# Fitting a nanobody to a carboxymuconolactone decarboxylase-like protein

Our target is a bacterial protein with a carboxymuconolactone decarboxylase-like domain: MSTITKYQKRVNIKALEPDCWKSIIDIEAYLSQTSLDKKLRELIKIRASQINKCAYCIDLHTKDAIKLGETERRIFALSAWEESPLFSDKERAVLKLTEEITEITKTGVTDTTYDKVSEFFKEKEIAQIIIAINHMNFLNRIAVSTKLMHSN

Our starting binder is a nanobody of 124 residues: QVQLQESGGGLEQAGDSLRLSCAASGLTDSNYYAGWFRQAPGKEREFVAYIDGSDAITYYTNSVKGRFTISRDNAKNTVYLQMNSLKPEDTAVYYCARGEGGSFFIDADYYDYWGQGTQVTVSS

Modelled complex:
Amino acid sequence: MSTITKYQKRVNIKALEPDCWKSIIDIEAYLSQTSLDKKLRELIKIRASQINKCAYCIDLHTKDAIKLGETERRIFALSAWEESPLFSDKERAVLKLTEEITEITKTGVTDTTYDKVSEFFKEKEIAQIIIAINHMNFLNRIAVSTKLMHSN
Amino acid sequence: QVQLQESGGGLEQAGDSLRLSCAASGLTDSNYYAGWFRQAPGKEREFVAYIDGSDAITYYTNSVKGRFTISRDNAKNTVYLQMNSLKPEDTAVYYCARGEGGSFFIDADYYDYWGQGTQVTVSS
């Protein structure tokens, strides 16, 4: 047993509230059926999870990104994406939106950020991106609130 | 090496029932989620059913809800698909898949391991 396994167990929301979890899964299924690029969706998930300090979510979505062909170099640089040439203008627009939505109380979503996203995406796609960011934030907060731990 | 082996396919009449099995070897962690996919002749592979590693959560494509049930027996490292009220449109090769980490995905690209498939044919 590792030394980090001394954390106190908290509620298992999935087991206690399966009907709610079904609704969460419906949103994930919906996002999977959109035309949003899968690798971009995984970047959103990882970046939101880094900001929210959800180790479970980082572990899960980093593995998923690698399955989809993402590189470790880009993942390592993601927390400092503004200072890295590895991300396209389209990705940078979405990453900035991800940060502003995740830390909503700092600046809200600025007009500059929203306008930049609008250069690359149509209104329907912008709605889908906003949903994806918030869905990941919702799951981050569930996992952190319940001290969900990834496996070794 | 991880291997998945489907069994239980066959020829059935409309309205009949059939149970597919997917035995895994080489997997030592019960946290792997599982799914069933199917591919009809001339069509793309489509999602059928999902079960998470804890058995608490299942998800089904709309065309099979109420007729198909996914389940698992962790002691046997086996996943099942109970198919009731079969229809001719259920005719396809059925594939079992497993993925790690407790993720829920209906997208085949997220699954790490795949079986070879078992044919199910439903005549009218």

The site is helical. The nanobody's CDR2 loop lies against the target's Lys14, Trp21 and Ile25, while CDR3 reaches from around Ala29 to a charged surface bearing Lys38, Glu42, Asp64 and Lys67. Numbering runs sequentially along each chain, without an antibody scheme.

Every structure and outcome here is computed, and nothing comes from an assay. Each trial modifies the best design so far, the parent sequence, and is judged against it. Replacements are always in the binder.

## CDR2 and the base of CDR3

We begin with Ala56→Gly + Ile57→Phe + Gly99→Gln. Only Ile57 has steady partners, the target's Lys14, Trp21 and Ile25. By prediction, this set likely favors complex formation, and it becomes the parent sequence. Phe57 trades Ile25 for the target's Pro18 and Lys22, while Gly56 and Gln99 make little or no contact. Nearby, binder Asp55 gains a salt bridge to target Lys14, and binder Tyr59 a hydrogen bond to target Asp26. The broader ring may cover this surface better, though we cannot credit it alone.

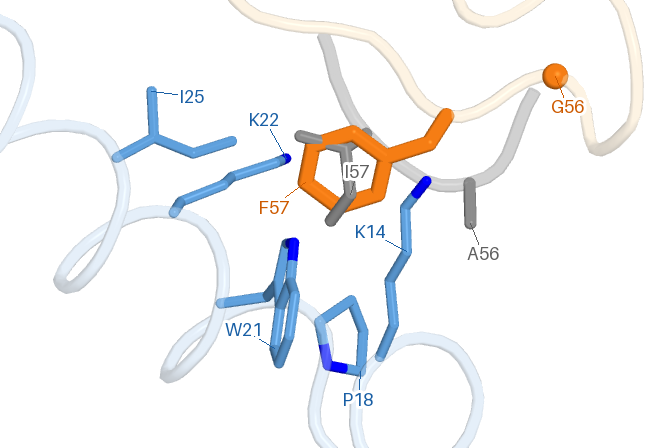
Ile57→Phe + Ala56→Gly, with old side chains gray, new ones orange, and target Lys14, Pro18, Trp21, Lys22 and Ile25 blue. Dashes in these pictures mark polar contacts in a single prediction; the text counts only contacts that most of the models share.

## Both loops along the helices

Next is Thr58→Ser + Asp107→Trp + Tyr110→Gly. Thr58 grazes target Lys22, and Asp107 pairs with target Lys38. Tyr110 rests on the target's Glu42, Asp64 and Leu68, hydrogen-bonding to Glu42. I'd call this a predicted loser for binding. Ser58 has no steady partner, Trp107 leans on Lys38 without matching its charge, and Gly110 keeps only a backbone hydrogen bond to target Lys67. Losing both ring and charge probably explains the drop.

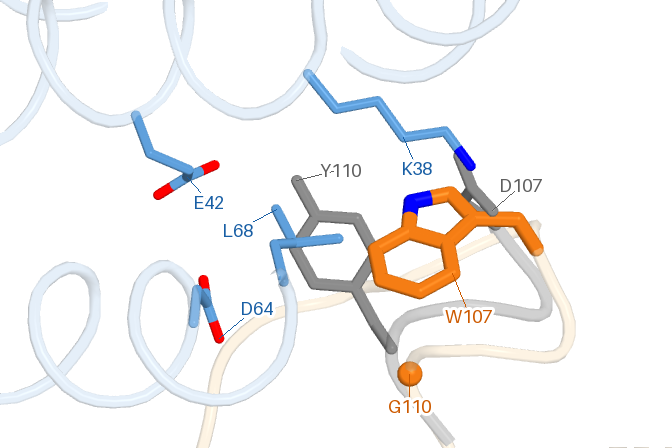
Tyr110→Gly + Asp107→Trp beside target Lys38, Glu42, Asp64 and Leu68.

Now take Asp52→Gly + Ile106→Trp + Asp107→Trp. The aspartates pair with the target's Lys14 and Lys38, and Ile106 sits on its Ala29. What this does to predicted binding is weaken it greatly. Both tryptophans reach target Ser32, but the salt bridges vanish, as do binder Asp109's bridge to Lys38 and Tyr110's hydrogen bond to target Glu42. Added bulk seems a poor exchange for these polar links.

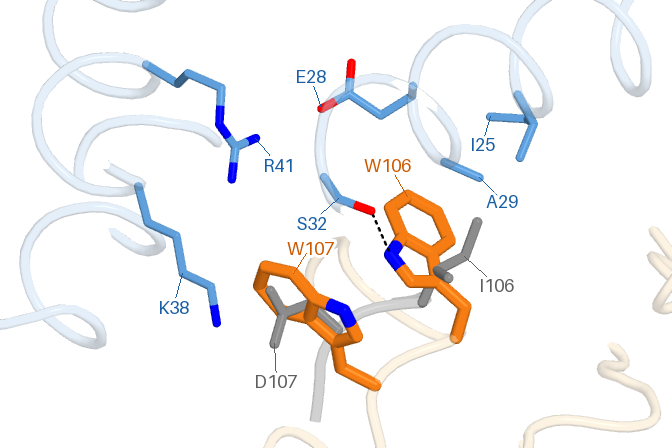
Ile106→Trp + Asp107→Trp near target Glu28, Ala29, Ser32 and Lys38.

In Gly101→Thr + Gly102→Ile + Asp109→Ser, the original glycines skim the target around Lys67, and Asp109 pairs with its Lys38. Engineered into the parent sequence, these replacements loosen modelled binding. Thr101 and Ser109 hydrogen-bond to those lysines, Ile102 merely brushes target Leu60, and binder Ser103 slips off that leucine. The lost charge or a less pliable loop could be responsible.

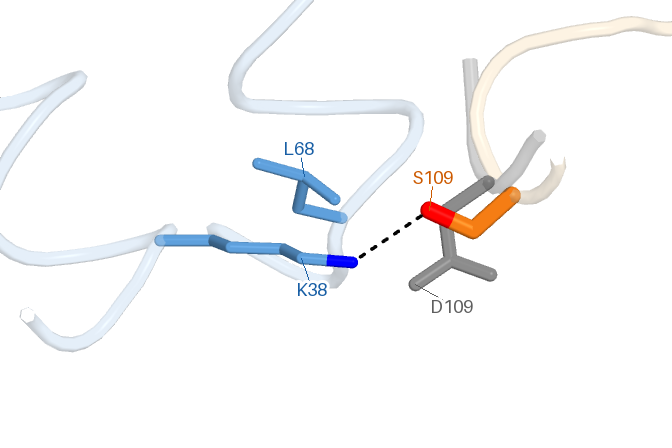
Asp109→Ser with target Lys38 and Leu68.

Consider Tyr59→Arg + Ile106→Ser. Tyr59 lies on target Ile25 and Asp26, and Ile106 on target Ala29. Introducing the pair is expected to lower binding sharply. Arg59 keeps Ile25 and forms a salt bridge with Asp26, while Ser106 leaves Ala29. A new charge pair apparently cannot repay the lost nonpolar surface.

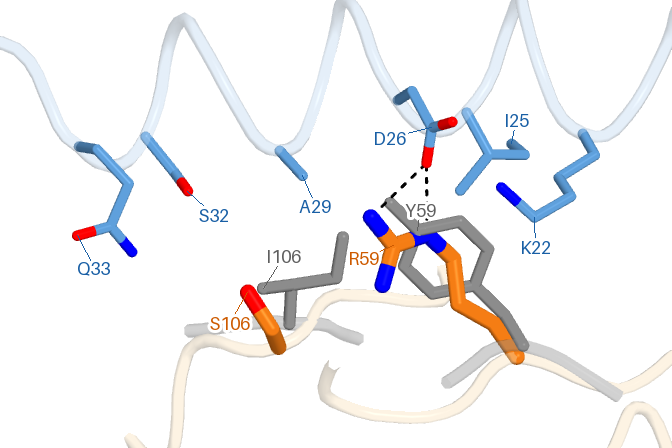
Tyr59→Arg + Ile106→Ser near target Ile25, Asp26, Ala29, Ser32 and Gln33.

Then comes Phe57→Trp + Asp107→Tyr, changing the ring on the target's Lys14, Pro18, Trp21 and Lys22, and the acid at its Lys38. In the model, this likely disfavors complex formation. Trp57 exchanges Pro18 for target Ile25. Tyr107 lies against target Ser32 and Lys38 and hydrogen-bonds to Arg41. The larger ring at 57 may fit less well, or the missing salt bridge may matter.

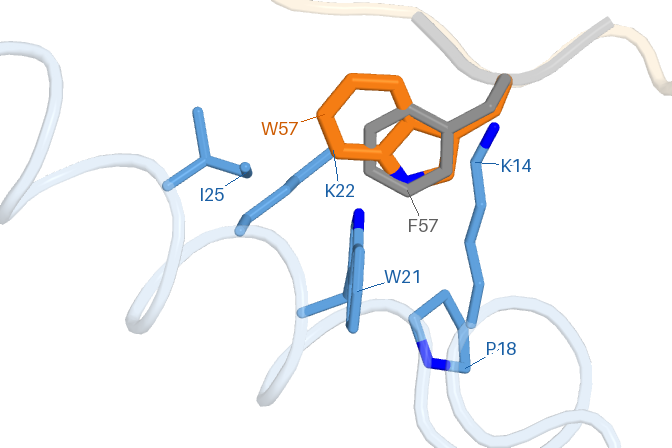
Phe57→Trp among target Lys14, Pro18, Trp21, Lys22 and Ile25.

With Gln99→Tyr + Asp109→Glu, we alter a glancing contact with target Asp64 and Lys67 and a salt bridge to target Lys38. I'd call this about neutral for predicted binding, so the parent sequence stays. Tyr99 remains peripheral, Glu109 touches Lys38 without bridging, and binder Tyr110 loses its hydrogen bond to target Glu42. The contacts don't explain why this costs so little.

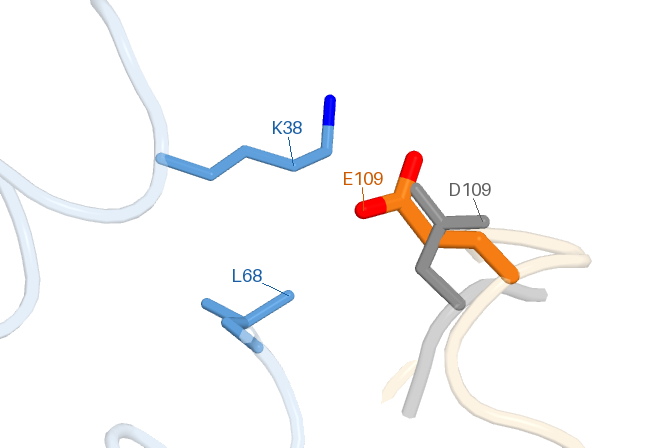
Asp109→Glu with target Lys38 and Leu68.

Our next trial is Asp52→Val + Phe57→Ile + Ile106→Arg. The old residues meet, respectively, the target's Lys14, its patch around Trp21, and its Ala29. The computed effect on binding is to weaken it severely. No reliable bound arrangement emerges, so there are no new contacts to read. Perhaps disturbing both loops leaves too little to position the nanobody.

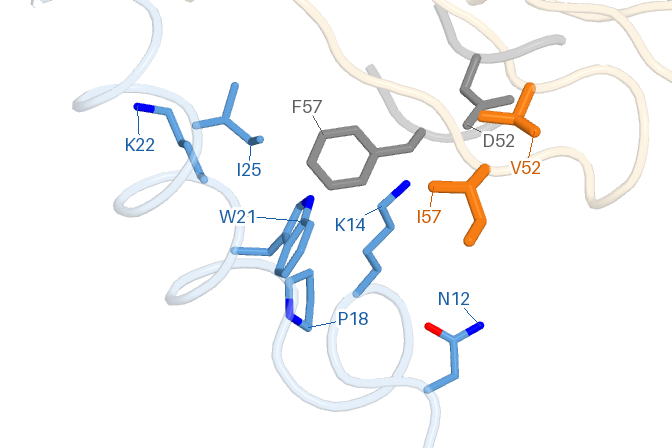
Phe57→Ile + Asp52→Val with target Lys14, Pro18, Trp21, Lys22 and Ile25.

## CDR3 between the nonpolar and charged surfaces

Turn to Ile106→Glu + Asp109→Ile + Tyr110→Arg. These positions hold the target's Ala29, its Lys38, and its surface around Glu42. Built into the parent sequence, the replacements loosen predicted binding drastically. Glu106 puts a charge against Ala29, and Ile109 moves to target Lys67 and Leu68. Arg110 bridges to target Asp64 but approaches the target's positive Lys45. Poorly placed charges plausibly outweigh the new bridge.

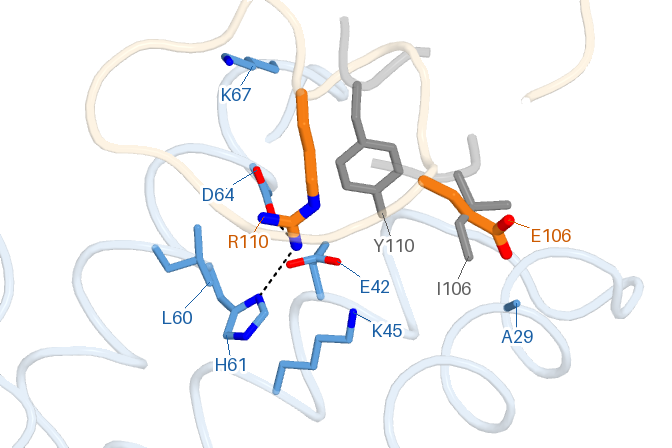
Tyr110→Arg + Ile106→Glu near target Ala29, Glu42, Lys45, Asp64 and Lys67.

Glu100→His + Asp112→Trp concerns target Lys67, which Glu100 grazes and Asp112 holds by a salt bridge. Introducing both is predicted to leave binding roughly intact, and neither is kept. His100 has no steady partner, Trp112 lies against Lys67, and binder Tyr110 loses its backbone bond to that lysine. A ring along the lysine's carbon chain may compensate.

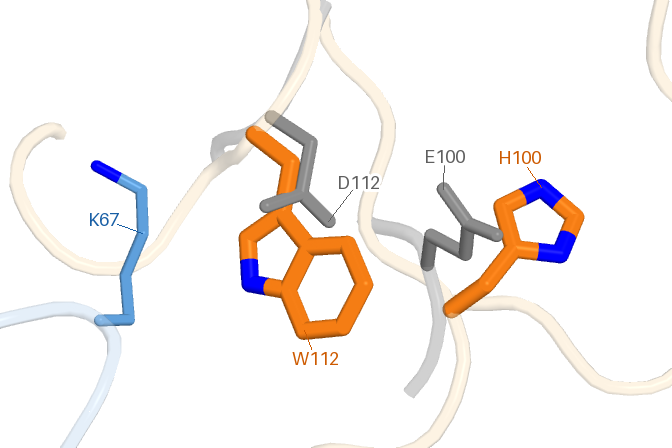
Asp112→Trp + Glu100→His around target Lys67.

Now try Phe105→Val + Ile106→Leu, where the old side chains touch target Ile25 and Ala29, respectively. By prediction, this likely leaves complex formation unaffected, and the parent sequence stands. Leu106 still covers Ala29, while Val105 makes no lasting contact, suggesting that the ring at 105 is dispensable.

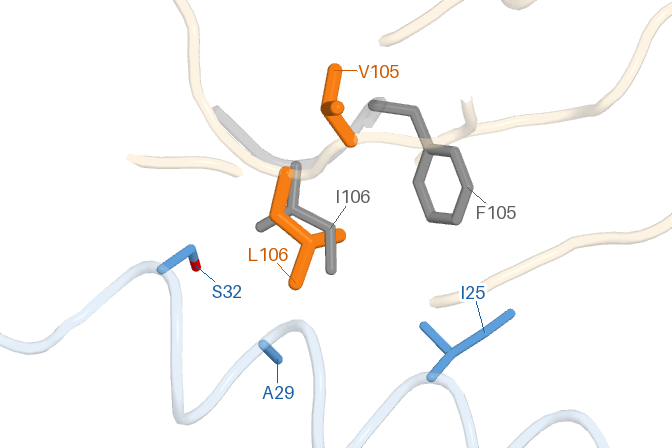
Ile106→Leu + Phe105→Val beside target Ile25, Ala29 and Ser32.

Phe105→Thr + Asp107→Tyr changes that same ring on target Ile25, along with an acid paired with target Lys38. I'd call it roughly neutral in the model, and it is not carried forward. Thr105 disengages, and Tyr107 again meets the target's Ser32, Lys38 and Arg41, perhaps offsetting the lost bridge. Its tolerance here points toward Trp57 as the earlier problem, without proving it.

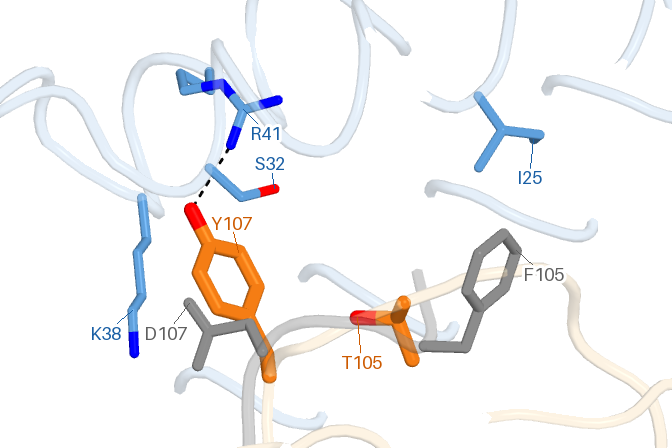
Asp107→Tyr + Phe105→Thr with target Ile25, Ser32, Lys38 and Arg41.

Next we have Gly101→Glu + Phe104→Ser. Gly101 brushes target Lys67, and Phe104 rests on target Glu28 and Ser32. What this does to computed binding is leave it about as is, so we keep the parent sequence. Ser104 scarcely reaches the surface, while Glu101 bridges to target Lys63, close to the target's negative Asp59. Gains and losses may cancel.

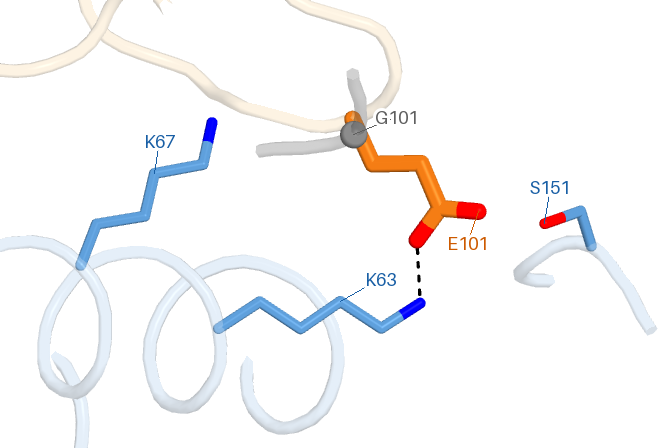
Gly101→Glu near target Lys63, Lys67 and Ser151.

## The helix bearing Ile25 and Ala29, and its surroundings

Take Phe105→Gly + Ile106→Val, again at the contacts with target Ile25 and Ala29. Engineered into the parent sequence, this pair tightens predicted binding, and both replacements are carried forward. Gly105 has no steady contact, but Val106 touches target Glu28 as well as Ala29. The binder's Tyr59, Phe104 and Asp107 also gain contact with the target's Lys22, Leu139 and Ser32, respectively. Smaller residues may let the loop settle closer.

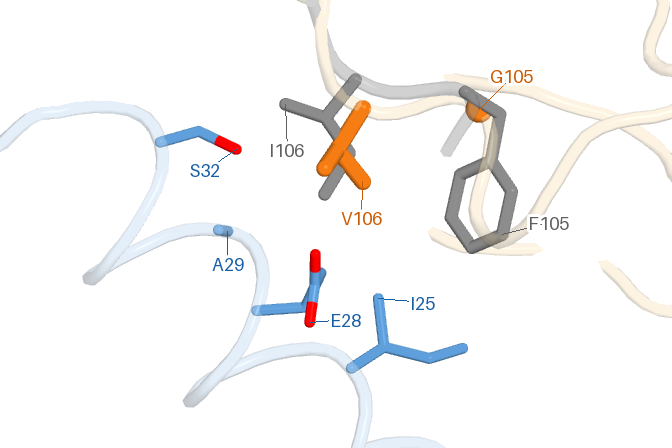
Ile106→Val + Phe105→Gly beside target Ile25, Glu28, Ala29 and Ser32.

Now consider Phe57→Ile + Gln99→Asp + Val106→Glu. Phe57 covers the target's Trp21 patch, now including Ile25, Gln99 grazes its Lys67, and Val106 sits on its Glu28 and Ala29. Introducing these is expected to lower binding steeply. The nanobody docks differently, with Ile57 at target Lys67, Asp99 at target Lys14, and Glu106 among target Tyr56, Asp59, Lys63 and Ser151. Removing the ring and placing an acid beside Glu28 may undermine the original arrangement.

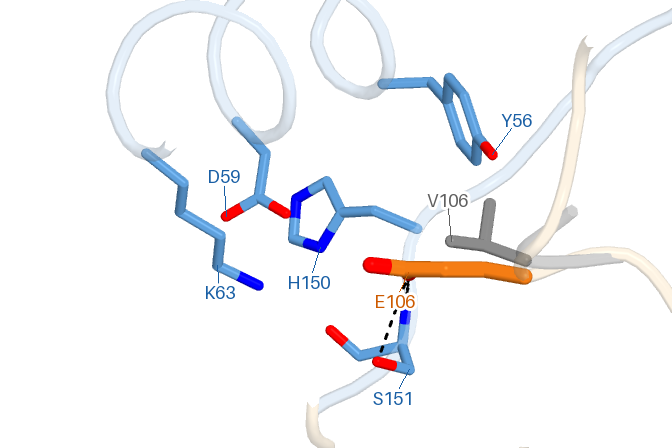
Val106→Glu, with the old binder laid onto the new pose, near target Tyr56, Asp59, Lys63, His150 and Ser151.

## The whole interface

The best design carries Ala56→Gly + Ile57→Phe + Gly99→Gln + Phe105→Gly + Ile106→Val and is predicted to bind far better than the start, with a confidently modelled interface.

Here is its sequence: QVQLQESGGGLEQAGDSLRLSCAASGLTDSNYYAGWFRQAPGKEREFVAYIDGSDGFTYYTNSVKGRFTISRDNAKNTVYLQMNSLKPEDTAVYYCARQEGGSFGVDADYYDYWGQGTQVTVSS

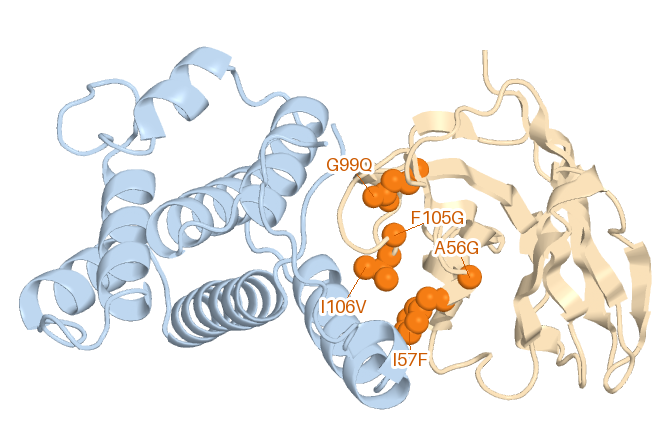
The final complex, with the target pale blue, the binder pale orange, and side chains that differ from the start as orange spheres.

So what does this target want? Replacements always come in groups here, so each preference is an inference. In CDR2, the predictions favor Phe57 over the target's Trp21 patch, Tyr59 at its Ile25 and Asp26, and aspartates at 52 and 55 facing its Lys14.

In CDR3, they favor a compact nonpolar residue at 106, best as valine beside Gly105. Tyr110 spans the target's Glu42, Asp64 and Leu68, and Ser103 and Phe104 add further contact. Acids at 107, 109 and 112 meet the target's Lys38 and Lys67, although these positions, like 104, tolerate some alternatives.

The predictions argue against stripping the rings from binder positions 57, 59 and 110 or the acid from 52. Above all, they disfavor a charged, polar or very bulky residue at 106, a feature of every large predicted loss.